Nanobody variants against a YdhG-like domain-containing protein

The starting design is a 123-residue nanobody that sits against a mostly helical face of its target, a YdhG-like domain-containing protein. Its CDR2 lays aromatic side chains along a target helix, while CDR3 reaches the loop that follows. All structures and all statements about binding here come from computed predictions, and none has been measured.

Target sequence: MTTQEVDAWMDRYDNPKREVVQRVRHILLAADDRIDECIKWDTPTFLYKGNLASFYPNSLDHVTLVFHHGQRIPGKFSRLEDDGGERRIMRIASFEEAEELRDEIEEIVQAWIRLREGAASERVR

Starting nanobody: QWQLVESGGGLVQAGGSLRLSCTASGFTRRIAEMGWYRQTAGNEREWVAFIFIDGYAFYADSVKGRFTISRDNAKNTVYLQMNSLKPEDTAVYYCAARVARGKDDTDRRNRYWGQGTPVTVSS

Residues are numbered sequentially along each chain, without an antibody numbering scheme. The binder's W47, F50, F52, Y56 and F58 cover a patch formed by target E19, Q22, R23, H26, L29 and F95. Binder E33 forms a salt bridge with target R23, and binder R101 shares a backbone hydrogen bond with target D33. Each trial is compared with the parent sequence, meaning the best design so far. Swaps are always in the binder and are carried forward only when the trial brings a predicted gain.

Trial 1 combines Y56→R and R98→E. In CDR2, Y56 hydrogen-bonds to target E19 and rests against Q22 and H26, while R98 in CDR3 lies against the like-charged target R102. The result is a large predicted loss. The variant has no reliable placement on the target, so although both new charges look complementary to their surroundings, neither swap can be judged separately.

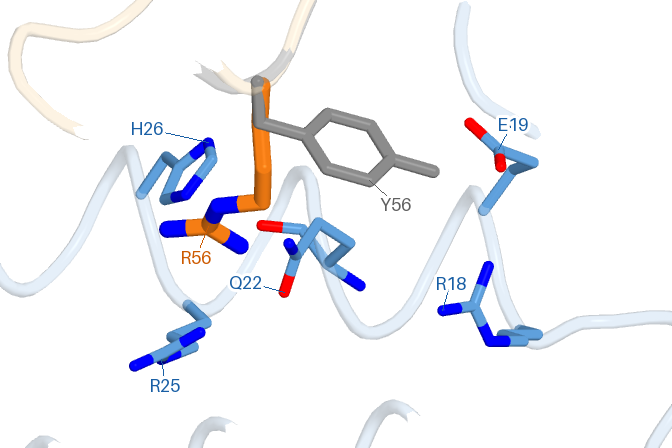
Y56→R is overlaid on the parent's pose near target E19, Q22 and H26, with the old side chain gray, the new one orange and target residues blue. The close-ups each come from a single predicted structure, whose polar contacts are dashed; the text counts only contacts that most of the models share.

Trial 2 makes E33→D in CDR1 and N110→Q in CDR3. E33 pairs with target R23, and N110 hydrogen-bonds to target E106. A large predicted loss follows, with the binding geometry left uncertain. Both swaps keep the functional group and alter its reach, which suggests that length matters at one or both positions.

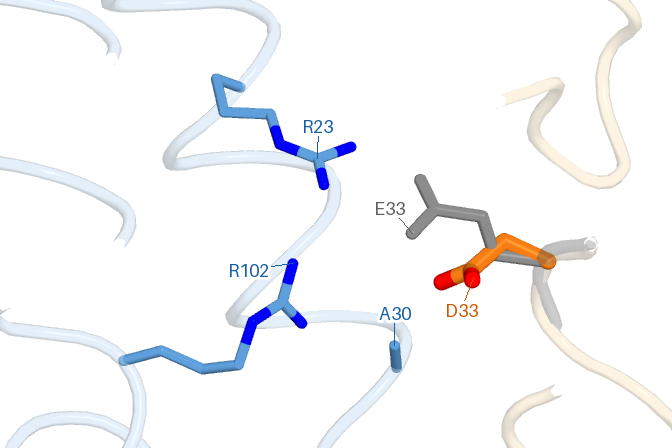
E33→D is overlaid on the parent's pose beside target R23, A30 and R102.

Trial 3 pairs D54→R with F58→M, both in CDR2. D54 hydrogen-bonds to target H26 and sits near the like-charged D7, while F58 spans target Q22, R23, H26 and F95. The predicted loss is large, and no dependable complex emerges. Losing the ring or the hydrogen bond may outweigh any benefit from reversing the charge.

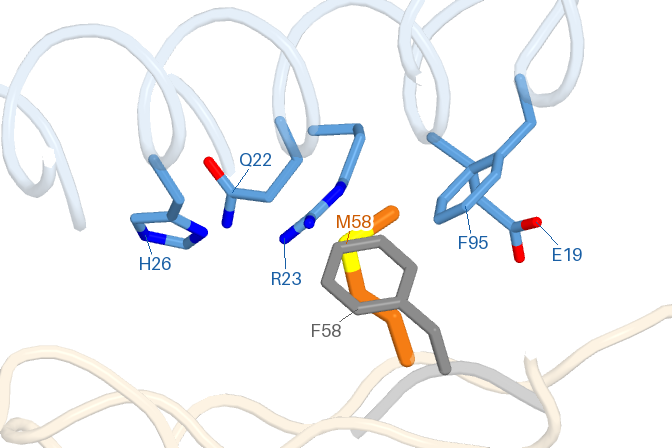
F58→M is shown with target E19, Q22, R23, H26 and F95.

Trial 4 is F52→L, at a CDR2 position that contacts target H26 and L29. This swap gives a large predicted loss, and the nanobody cannot be placed with confidence. Leucine is still hydrophobic, so the site probably depends on the shape or flat face of a ring.

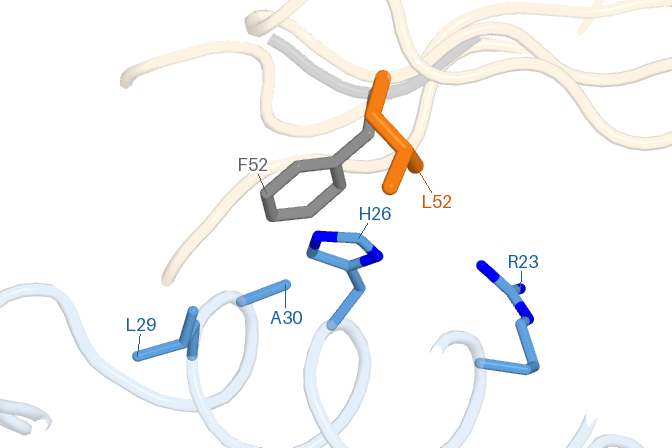
F52→L is shown with target R23, H26, L29 and A30.

Trial 5 makes F50→P, replacing a CDR2 ring that leans on target R23 and F95. It ends in a large predicted loss, without a trustworthy pose. Proline removes both the aromatic surface and a backbone hydrogen-bond donor, and may distort the strand that carries it.

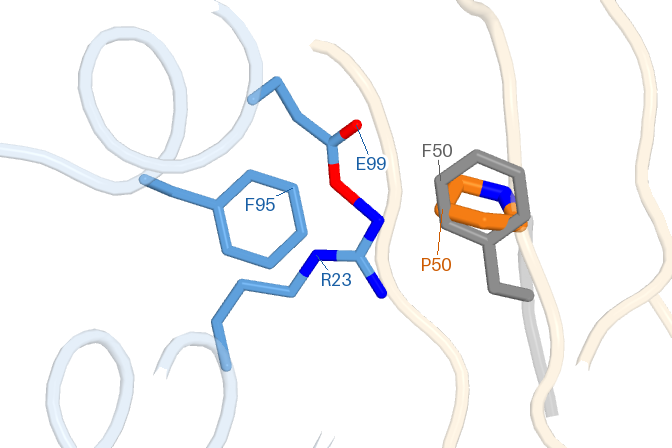
F50→P appears beside target R23, F95 and E99.

Trial 6 makes G102→Y in CDR3, where the glycine only grazes target D32, D33 and R34. The prediction is a large loss, with no settled binding mode. A bulky side chain may crowd the target loop, or CDR3 may need the backbone angles that glycine allows.

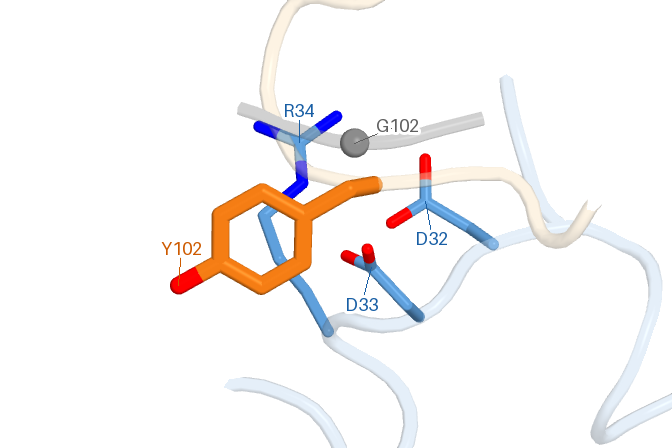
G102→Y is overlaid on the parent's pose next to target D32, D33 and R34.

Trial 7 makes A100→P in CDR3, where the alanine touches target A30 and D33. This brings a predicted gain, and the swap enters the parent sequence. Proline keeps both contacts and adds target D32. Binder R101 gains a backbone hydrogen bond with target A31, and binder R30 a salt bridge with target D33, though binder D54 loses its bond to target H26. Proline plausibly holds CDR3 in a shape suited to pairing with the target backbone.

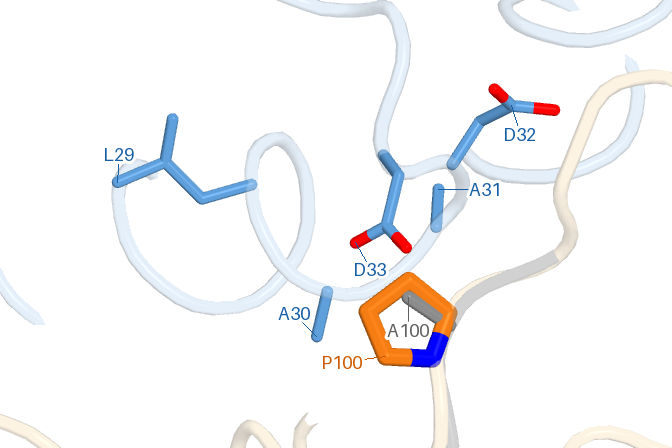
A100→P is shown against target residues L29 through D33.

Trial 8 combines F50→V and Y56→D. F50 lies against target R23 and F95, and Y56 against target E19, Q22 and H26. Together the swaps produce a large predicted loss and an unresolved pose. Removing two rings and putting an acid near target E19 could each contribute.

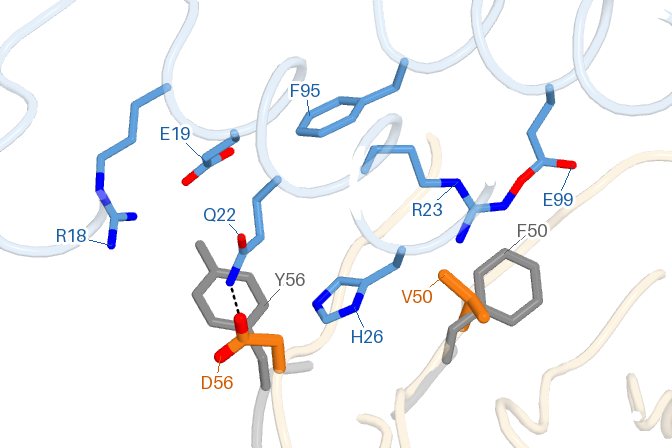
Y56→D and F50→V are shown with target E19, Q22, R23, H26 and F95.

Trial 9 makes R98→V, replacing the arginine that lies against target R102. The outcome is a predicted gain, so V98 joins P100 in the parent sequence. Valine only brushes target A30. Binder F50 now also reaches target E99, and binder N110 moves its hydrogen bond from target E106 to the backbone of A31. Relief of charge repulsion is a likely reason, though binder R111 now approaches target R102. Trial 1 also removed this arginine, but its second swap may have hidden any benefit.

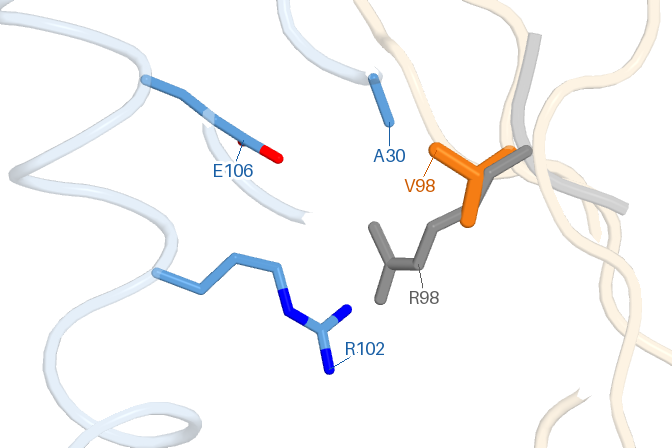
R98→V appears with target A30, R102 and E106.

Trial 10 makes A57→T at a CDR2 position with no persistent target contact. Predicted binding is essentially unchanged, and the parent sequence keeps alanine. Threonine does not engage the target either. The salt bridge from binder R30 to target D33 and the contact from binder F52 to target L29 both disappear at no evident cost.

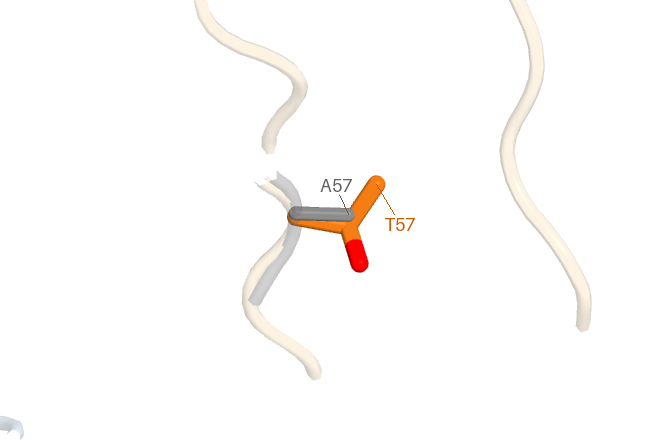
A57→T is shown with no target residue near enough to draw.

Trial 11 makes F52→Q, replacing the ring beside target H26 and L29. A predicted loss results. Glutamine retains only the contact with target H26, while binder A32 leaves target A30 and binder N110 loses its bond to target A31. Since leucine also fares poorly here, the missing aromatic ring is a likelier explanation than polarity alone.

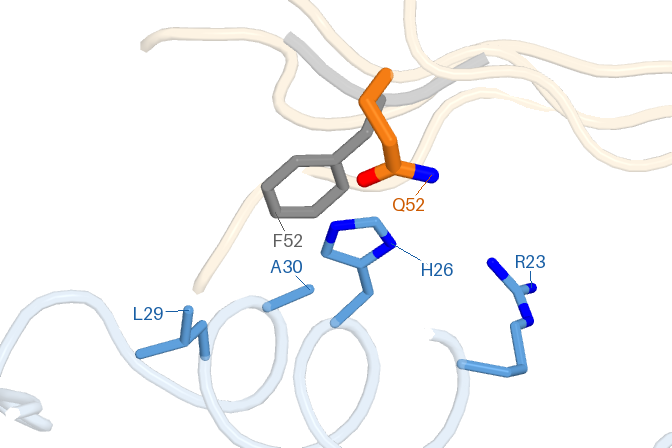
F52→Q is shown with target R23, H26, L29 and A30.

Trial 12 combines P100→K and G102→H. P100 contacts target A30, D32 and D33, and G102 skims target D32 and R34. The pair causes a large predicted loss. Lysine keeps target A30 and D33, and histidine hydrogen-bonds to target D33. Binder E33 and N110 gain polar contacts with target R102 and E106, respectively, but binder R30, F52 and R101 lose their respective links to target D33, L29 and A31. The new bonds apparently cannot make up for a changed CDR3 shape, though either swap could be responsible.

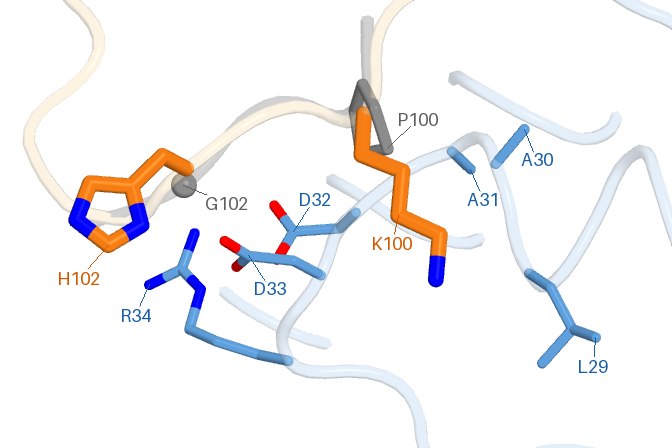
P100→K and G102→H are shown along target residues L29 through R34.

Trial 13 makes E33→Y, replacing the binder's salt-bridge partner for target R23. The predicted loss is large, and the complex cannot be modelled reliably. Tyrosine has no negative charge to offer the arginine and may also be too bulky.

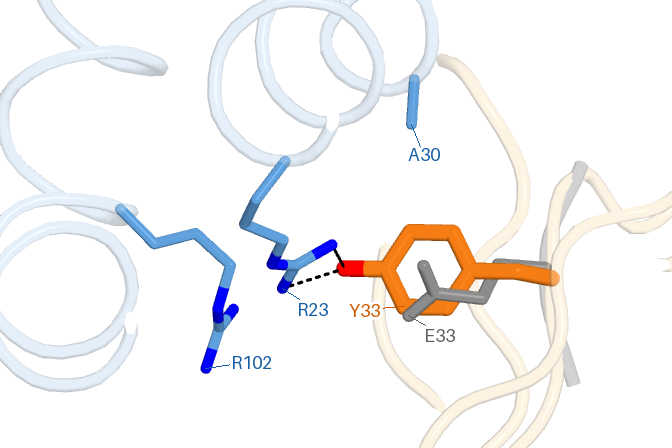
E33→Y appears near target R23, A30 and R102.

Trial 14 makes F50→V alone, where the ring now touches target R23, F95 and E99. This registers as a predicted loss. Valine makes only glancing contact with target R23 and F95. Binder E33 adds a salt bridge to target R102, and binder N110 switches from target A31 back to E106. The shorter side chain probably leaves the ring's space underfilled.

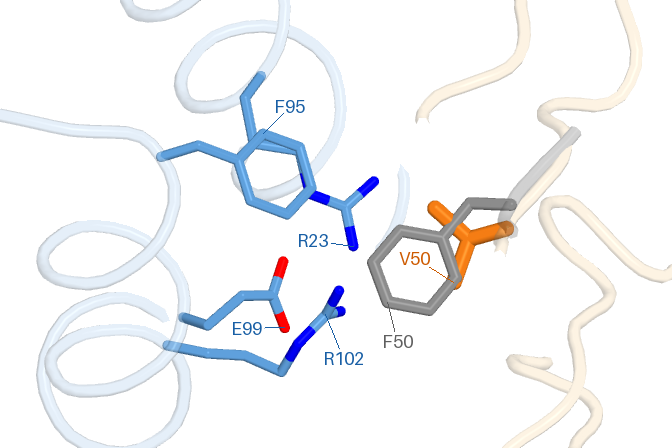
F50→V is shown with target R23, F95, E99 and R102.

Trial 15 makes E33→F, again at the glutamate paired with target R23. It yields a large predicted loss and no credible pose. With or without a hydroxyl, a neutral ring seems unable to stand in for this acid.

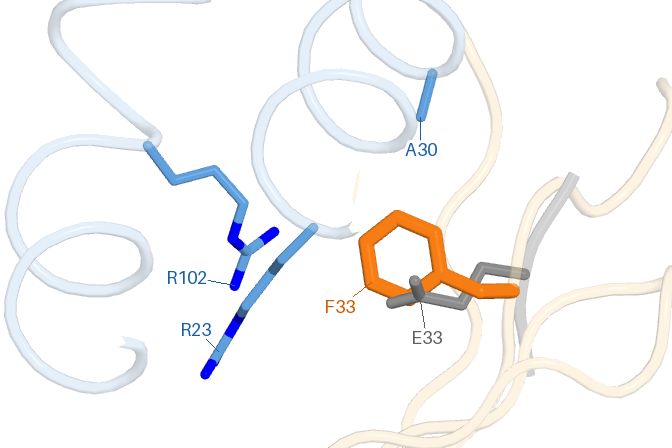
E33→F appears near target R23, A30 and R102.

Trial 16 makes F58→L, replacing the ring that spans target Q22, R23, H26 and F95. A large loss is predicted. Leucine reaches only target R23 and F95. Binder W47 gains contact with target E99, but binder A32, F50 and F52 part from target A30, F95 and L29, respectively. Such widespread changes suggest that F58 helps seat the whole aromatic cluster.

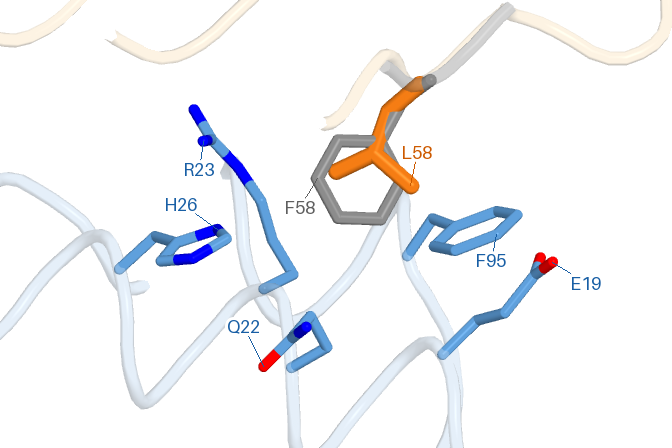
F58→L is shown with target E19, Q22, R23, H26 and F95.

Trial 17 combines F52→W and R108→T. F52 touches target H26 and L29, while R108 in CDR3 has no lasting target contact. The pair delivers a predicted gain, and both swaps are kept. Tryptophan holds the old contacts and extends to target A30, while threonine stays unengaged. Binder N110 trades its bond to target A31 for one to E106, and binder R30 and A32 lose their contacts with target D33 and A30. The larger ring is a plausible contributor, but neither swap is tested alone, and removing a positive charge could also matter.

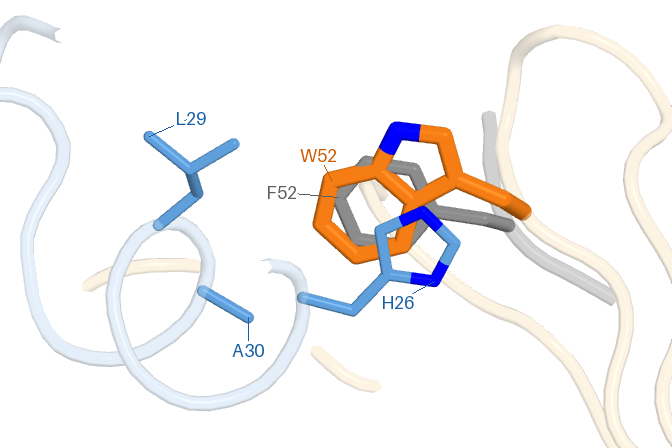
F52→W is shown with target H26, L29 and A30.

The best design overall carries F52→W, R98→V, A100→P and R108→T. It shows a large predicted gain over the start, and its interface is modelled with confidence.

Final nanobody: QWQLVESGGGLVQAGGSLRLSCTASGFTRRIAEMGWYRQTAGNEREWVAFIWIDGYAFYADSVKGRFTISRDNAKNTVYLQMNSLKPEDTAVYYCAAVVPRGKDDTDTRNRYWGQGTPVTVSS

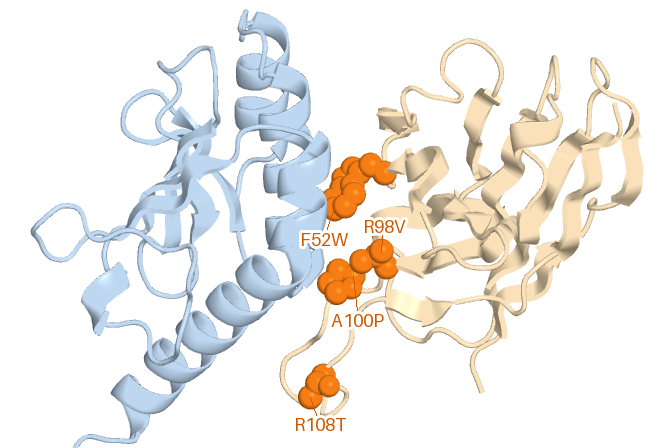
The whole final complex has the target in pale blue and the binder in pale orange, with side chains that differ from the start as orange spheres.

Against this target, the predictions favor an aromatic CDR2 surface over target Q22, R23, H26, L29 and F95. That means phenylalanine at binder positions 50 and 58 and a ring at 52, where the best design has tryptophan. Binder Y56 belongs to the same surface, although it is changed only alongside other swaps. The predictions also favor glutamate at binder position 33 facing target R23, a small neutral residue at binder position 98 near target R102, and binder P100 and G102 on either side of R101, whose backbone pairs with target A31 and D33. They argue against shrinking the aromatic side chains, putting rings at binder positions 33 or 102, or assuming that a chemically similar replacement will preserve the fit.